The target was the thiamine biosynthesis protein ThiS from Chloroflexota.

Target sequence: MKVIIRNPNREIFEMPGEVNVETLLKDLDFNPEQVLVIRENELLTRDIVIGDNDTVEILRAISGGTYEM

Starting minibinder: EEDRDRRDREDRERRERRELEERIEERIRQTRADLEILRRLFRKLEEMAERGKISPEEFRQFMHIILKNYNSLERQERFLEGELEELEERER

This is the structural model for those sequences.
């Protein structure tokens, strides 16, 4: 799968697919309660499986109003 | 020679100010793009809830993340717009 992290800094990388959202977030050390995972403009719930050919975006909950000034 | 040094300093300062303005303008554009993404996600989250595709707890969690980011980015946009306006006033 192709993974795009949009915030705080944009990162793009690839990982093996056929994992659900919960497993993906654990592997990346994200708290599932603080992130959104998006595929093709759809919000994915924790149980949704992401395939090898999928592209997903991750948005994190960010406190504070200023991204790195 | 002293007049040349003053002109060189003034030219450098003008260039640096323009570069700062361009950075702020780019950050405003990026902030606005992210706000638009969050508006789309808000509409999508509501649609998912209406169709029963998410639990009430999932809805609350996703809504919290969306609103927190939206509020932070709105404040950032206003701050950046104020910074740019101040720089433009100095040029007048």

All structures and outcomes described here were computed by a model, and none was measured in an experiment.

## Variant 1: R27E/I66M

The binder's Arg27, on helix 1, grazed target Thr66 and Met69, while its Ile66, on helix 2, rested against target Leu36. The R27E/I66M variant's predicted grip was no tighter or looser than before, so the starting design remained the current lead. The pose shifted and Glu27 found no lasting partner, but Met66 still covered Leu36, suggesting that another hydrophobic side chain could serve there.

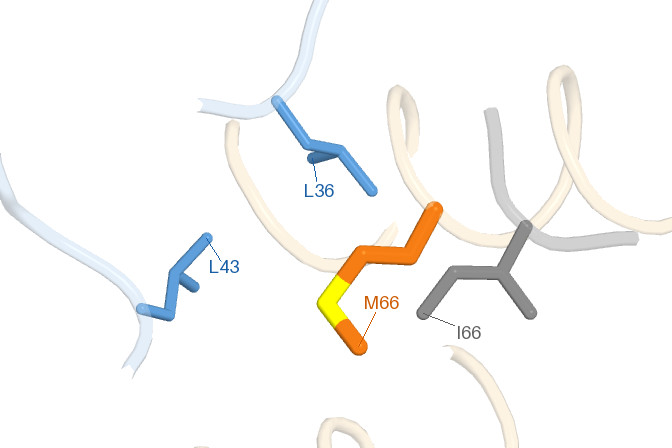
I66M is shown with the old side chain in gray, the new one in orange, and target Leu36 and Leu43 in blue. Dashes in these pictures mark polar contacts in a single prediction; some don't hold up in repeat predictions, and the text doesn't count them.

## Variant 2: K68L

Lys68, on binder helix 2, only brushed target Ile62 and Ser63. The computed outcome of K68L was a gain in binding, and it became the current lead. Leu68 made only light contact with target Ala61, so the contacts alone did not explain the gain.

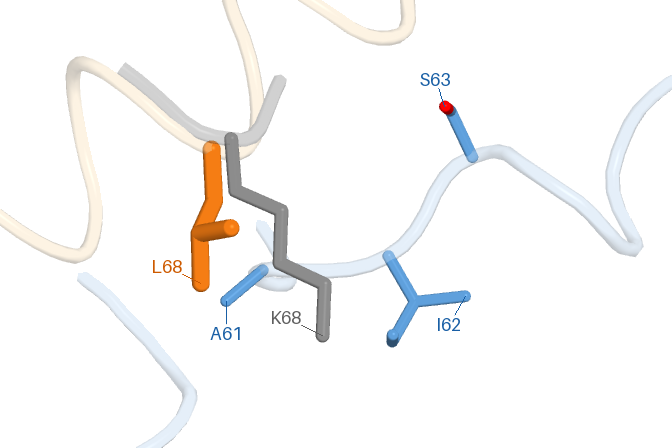
K68L is shown beside target Ala61, Ile62 and Ser63.

## Variant 3: M48Q/N69F

Binder Met48 leaned on target Leu43, and binder Asn69 lay against target Leu59 while hydrogen bonding to the backbone of Arg60. The M48Q/N69F variant was predicted to be a weaker binder than the current lead. Gln48 met target Glu42 and Leu43, bonding to the latter's backbone, and Phe69 touched target Asn7 and Leu59. Losing the Asn69 hydrogen bond may have mattered in this setting, though neither mutation was isolated.

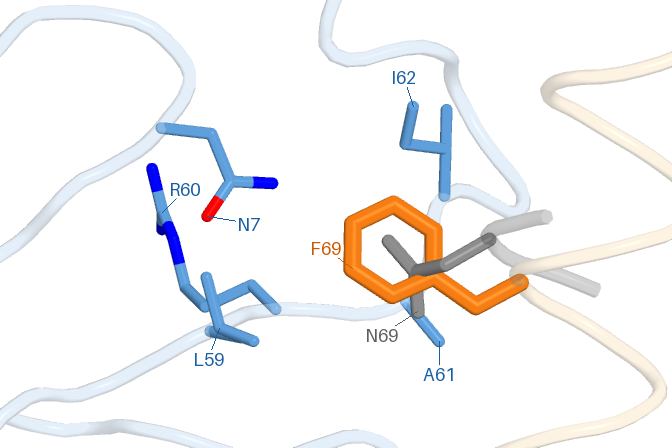
N69F is shown with target Asn7 and Leu59 through Ile62.

## Variant 4: R27M/K44R/E83G

In the binder, Arg27 skimmed target Thr66 and Tyr67, Lys44 formed a salt bridge with target Glu42, and Glu83 had no regular partner. R27M/K44R/E83G was unfavorable for predicted binding and was dropped. No reliable pose emerged, leaving the cause open. Arginine keeps the positive charge but changes its geometry, and glycine tends to destabilize helices, so either might have contributed.

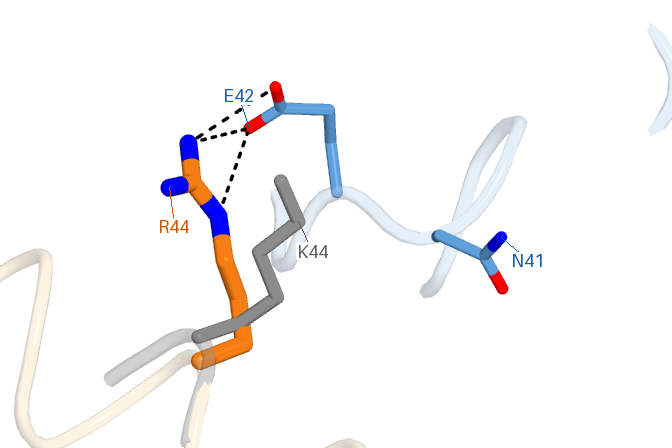
K44R is shown near target Asn41 and Glu42.

## Variant 5: Q30N/N69F

Binder Gln30 lightly touched target Arg10, and binder Asn69 held target Leu59 and the Arg60 backbone. The Q30N/N69F variant's modelled grip was looser than the current lead's. Asn30 made no persistent contact, while Phe69 spread over target Val35, Leu36 and Leu59 through Ala61. Binder Met48 and Ile65 also lost target Leu43 and Ala61, respectively. The ring may have disturbed nearby packing while giving up a hydrogen bond.

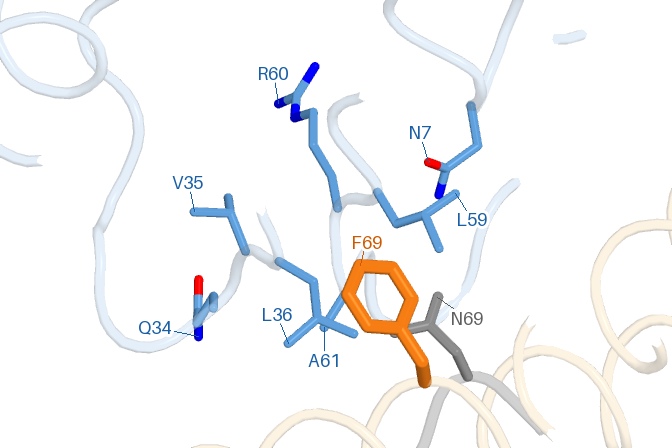
N69F is shown among target residues including Val35, Leu36, Leu59 and Ala61.

## Variant 6: L45F/L80Q

Binder Leu45 sat against Leu43 on a target strand, whereas binder Leu80 had no consistent target contact. The predicted outcome of L45F/L80Q was a large loss of binding, and the variant could not be placed with confidence. Phenylalanine may have been too bulky beside Leu43, although an effect of the polar Gln80 could not be excluded.

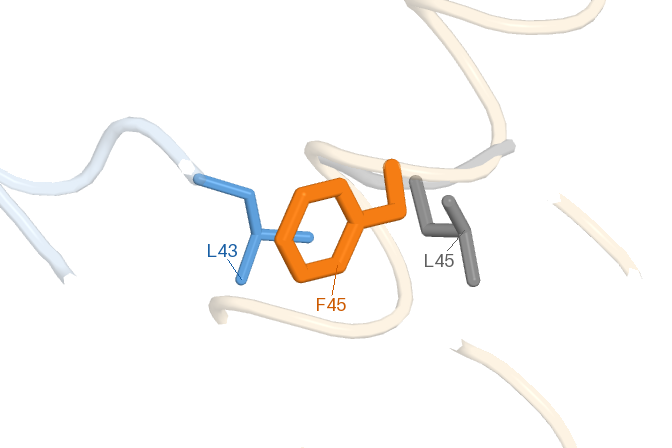
L45F is shown beside target Leu43, with the variant laid onto the earlier design's pose.

## Variant 7: Q61K/I65H/S72N

Binder Ile65 nestled among target Gln34, Val35, Leu36 and Ala61. On the same helix, Gln61 grazed target Glu33 and Arg46, and Ser72 grazed target Gly64. The Q61K/I65H/S72N variant was computed to be a far weaker binder than the current lead, with no dependable pose. A polar ring in place of the well-packed Ile65 was a plausible cause, but all three mutations came together.

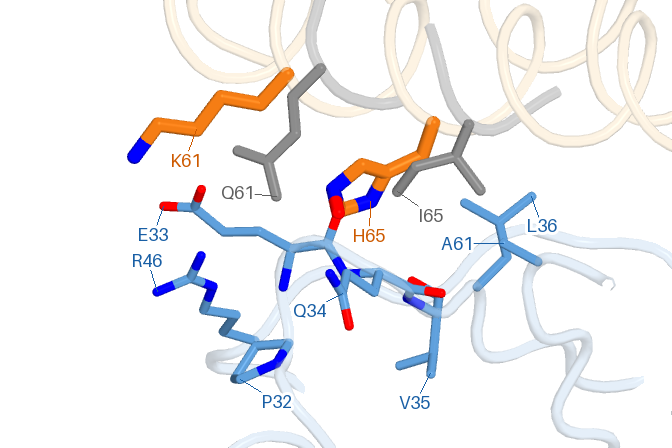
I65H and Q61K are shown with target Pro32 through Leu36, Arg46 and Ala61.

## Variant 8: I37L/R40I

On binder helix 1, Ile37 lay along target Arg6, and Arg40 just reached target Asn41. I37L/R40I was favorable for predicted binding, and both mutations joined K68L in the current lead. Leu37 and Ile40 kept the same partners, so the contacts offered no explanation. Leucine's greater helix propensity was one possible contribution.

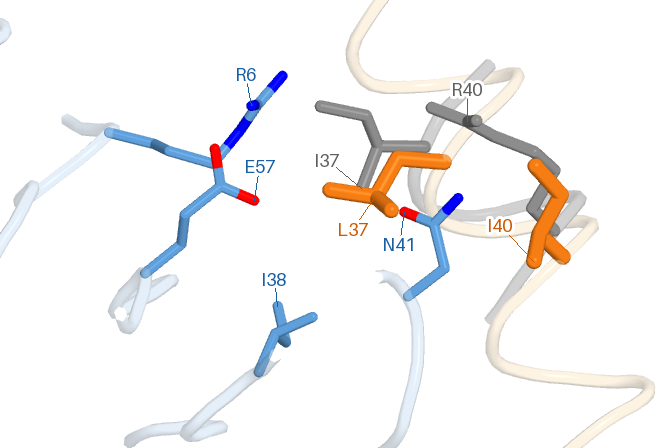
I37L and R40I are shown with target Arg6, Ile38, Asn41 and Glu57.

## Variant 9: M48A/E58Q/L80V

Binder Met48 covered target Leu43, and binder Glu58 touched target Thr45 and hydrogen bonded to the Arg46 backbone. The binder's Leu80 still had no stable partner. The M48A/E58Q/L80V variant's predicted grip was looser than before, and it was set aside. Ala48 and Val80 made no lasting contact, Gln58 only brushed Thr45, and binder Gln61 lost target Glu33. Thinning this end of the interface without compensation probably accounted for the loss.

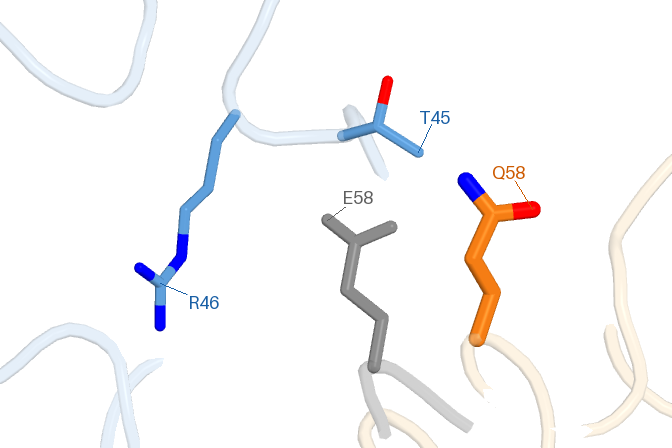
E58Q is shown beside target Thr45 and Arg46.

## Variant 10: Q30N/L73H/Q76Y

The binder's Gln30 and Leu73 had no persistent target contacts, and its Gln76 only skimmed target Tyr67. The modelled outcome of Q30N/L73H/Q76Y was a gain in binding, and all three were carried into the current lead.

Asn30 remained unengaged, but His73 hydrogen bonded to target Asn7 and rested on Ile62, while Tyr76 lay against target Ile62, Thr66 and Tyr67. Elsewhere in the binder, Arg27 gained target Met69, Asp34 gained target Leu59, and Asn69 bonded to the target's Ala61 backbone. Binder Leu45 and Met48 left target Leu43, and binder Glu58 left target Thr45. The two rings likely anchored the target's C-terminal region well enough to outweigh those losses, though their separate shares were unknown.

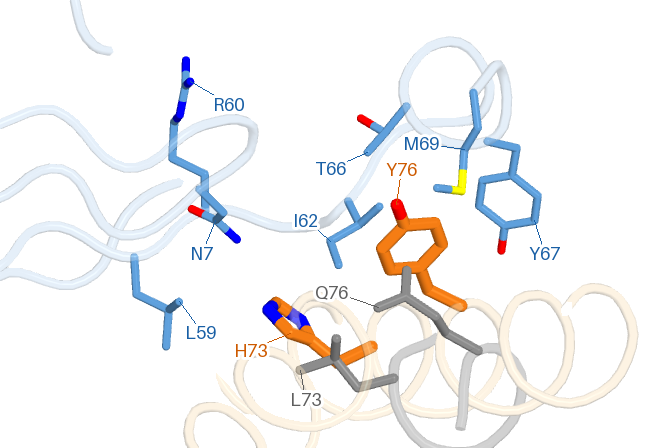
Q76Y and L73H are shown with target residues including Asn7, Ile62, Thr66 and Tyr67.

## Variant 11: R27L/S72Y/F79W

Binder Arg27 and Phe79 now rested on target Met69 and Tyr67, respectively. Binder Ser72 fitted against target Ala61 and Ile62, hydrogen bonding to the Ile62 backbone. The R27L/S72Y/F79W variant was predicted to bind more weakly than the current lead. The pose moved, Leu27 and Trp79 had no regular partners, and Tyr72 touched Ile62 without the hydrogen bond. Tyrosine may have been too large for a site so close to the target backbone.

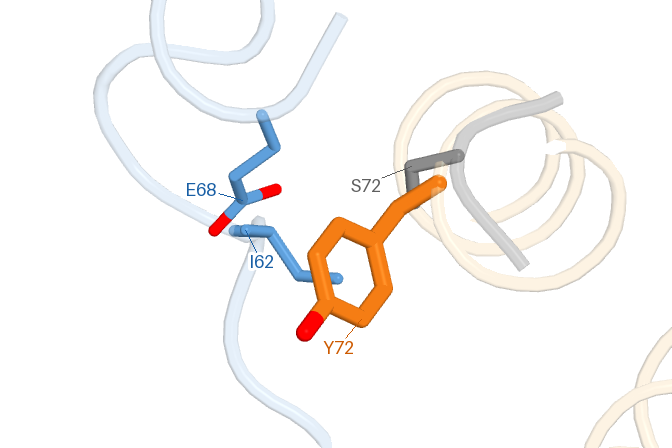
S72Y is shown with target Ile62 and Glu68, with the old binder laid onto the new pose.

## Variant 12: I24A/L68R

Binder Ile24 contacted target Met69, and binder Leu68 sat on target Ala61. I24A/L68R was neutral for computed binding and was not kept. Ala24 still reached Met69, which binder Arg23 and Glu83 also engaged, perhaps in compensation. Arg68 only grazed target Gln34 and Ala61. Its tolerance here cautioned against reading the earlier K68L result as simple removal of a positive charge.

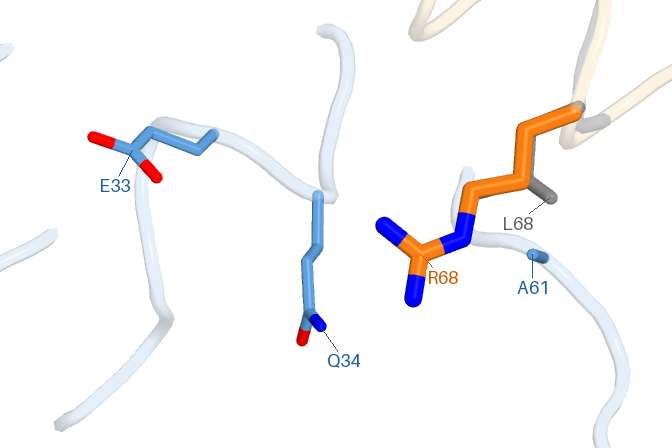
L68R is shown near target Glu33, Gln34 and Ala61.

## Variant 13: N69F

In the current lead, Asn69 lay against target Arg60 and Ala61 and bonded to the Ala61 backbone. The N69F variant's predicted grip was about as tight as before, so asparagine stayed. Phe69 covered target Val35, Leu36 and Leu59 through Ala61, while binder Ile65 lost target Glu33 through Val35. New packing apparently balanced what was given up. The earlier losses involving N69F may therefore have depended on the accompanying mutations or the older interface.

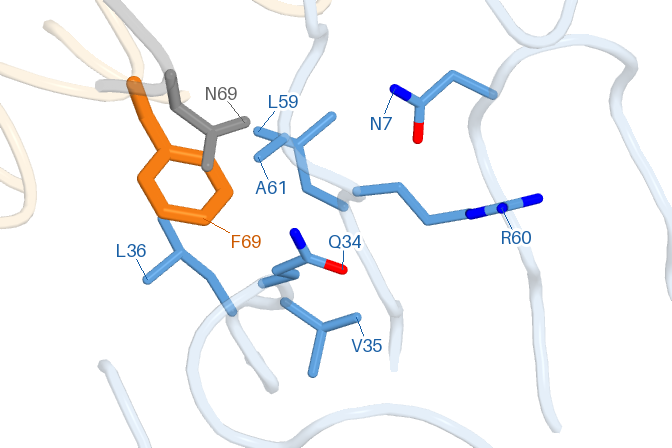
N69F is shown with target Asn7, Gln34 through Leu36 and Leu59 through Ala61.

## Variant 14: R23K/R75D

Binder Arg23 had no lasting target contact, and binder Arg75 only brushed target Tyr67. The expected outcome of R23K/R75D was no real change in binding, and the current lead stood. Lys23 and Asp75 were just as peripheral, which probably explained why even a charge reversal was tolerated.

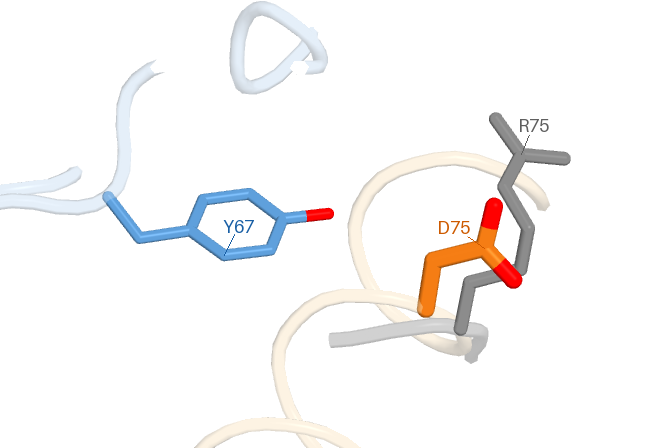
R75D is shown beside target Tyr67.

## Variant 15: L37F/R75Q

Binder Leu37 fitted against target Arg6 and Ile38, with binder Arg75 again at the edge of target Tyr67. The L37F/R75Q variant was modelled as a weaker binder than the current lead. Phe37 kept both partners and Gln75 had none, but the pose shifted. The binder regained its older packing at target Leu43 and Thr45, while helix 1 lost contacts with target Leu59 and Met69. Since position 75 had tolerated aspartate, the bulk of Phe37 was the likelier cause.

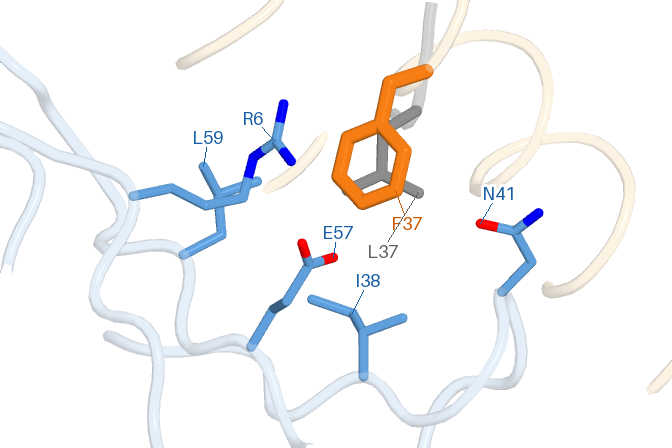
L37F is shown with target Arg6, Ile38, Asn41, Glu57 and Leu59.

## Variant 16: I24E/I65K

Binder Ile24 touched target Met69, and binder Ile65 lay along target Glu33 through Leu36. I24E/I65K was unfavorable for predicted binding. Glu24 lost Met69, whereas Lys65 kept its neighbors and added hydrogen bonds to the backbones of target Pro32 and Val35. Those bonds may not have repaid the cost of placing charges at two sites formerly held by hydrophobic residues.

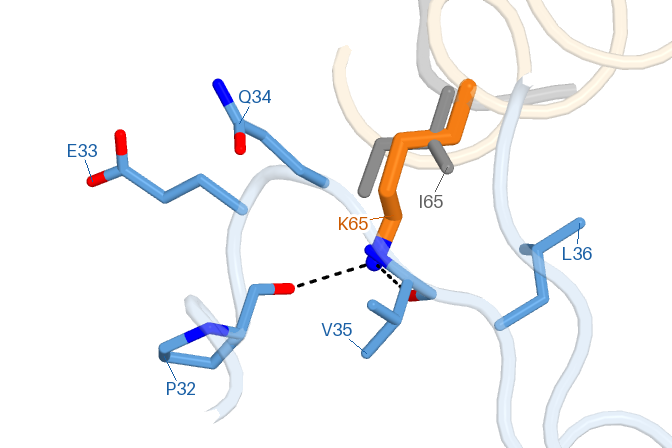
I65K is shown alongside target Pro32 through Leu36.

## Variant 17: H73Q

Binder His73 hydrogen bonded to target Asn7 and leaned on target Ile62. The H73Q variant's computed grip was looser than the current lead's. Gln73 retained Ile62 but lost the bond to Asn7, and binder Phe79 moved from target Tyr67 to Thr66. This single mutation showed that histidine mattered to the prediction, probably because its rigid ring positioned a hydrogen bond that flexible glutamine did not reproduce.

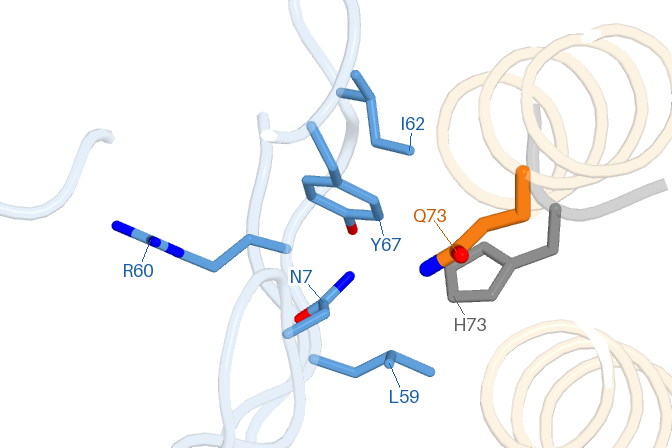
H73Q is shown with target Asn7, Leu59, Arg60, Ile62 and Tyr67.

## The final design and what the target wants

The best design overall was variant 10, carrying Q30N/I37L/R40I/K68L/L73H/Q76Y. It was predicted to bind far better than the starting design, with a confidently modelled interface.

Final sequence: EEDRDRRDREDRERRERRELEERIEERIRNTRADLELLRILFRKLEEMAERGKISPEEFRQFMHIILLNYNSHERYERFLEGELEELEERER

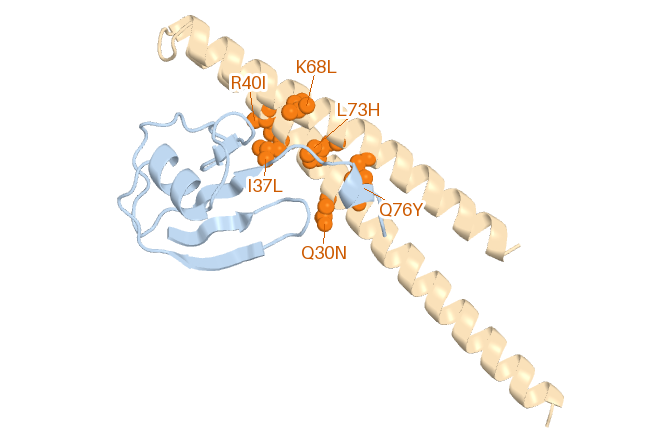
The whole final complex is shown with the target in pale blue, the binder in pale orange, and side chains that differ from the start as orange spheres.

On binder helix 2, the predictions favored hydrophobic residues at 62, 65 and 66, covering target Leu43, Thr45 and Glu33 through Leu36, with leucine at 68 against target Ala61. Small polar residues at 69 and 72 bonded to the backbone of target Ala61 and Ile62, although phenylalanine at 69 was tolerated in the final setting. Histidine at 73, paired with target Asn7, had direct support, and aromatic residues at 76 and 79 engaged target Tyr67.

On binder helix 1, the favored design paired Asp34 with target Arg6 and Lys44 with target Glu42. Between those salt bridges, its leucines at 37, 38 and 41 covered the target's strand residues Ile38, Leu43 and Leu59. Binder Ile24 and Arg27, together with Leu80 from helix 2, gathered around target Met69.

The predictions went against variants with larger aromatics at binder positions 37, 45 or 72, or with histidine or lysine at 65, though each of these came with other mutations. Overall, they favored moderately sized hydrophobic side chains over the target's strands, hydrogen bonds along its loops, and aromatic packing near its C terminus.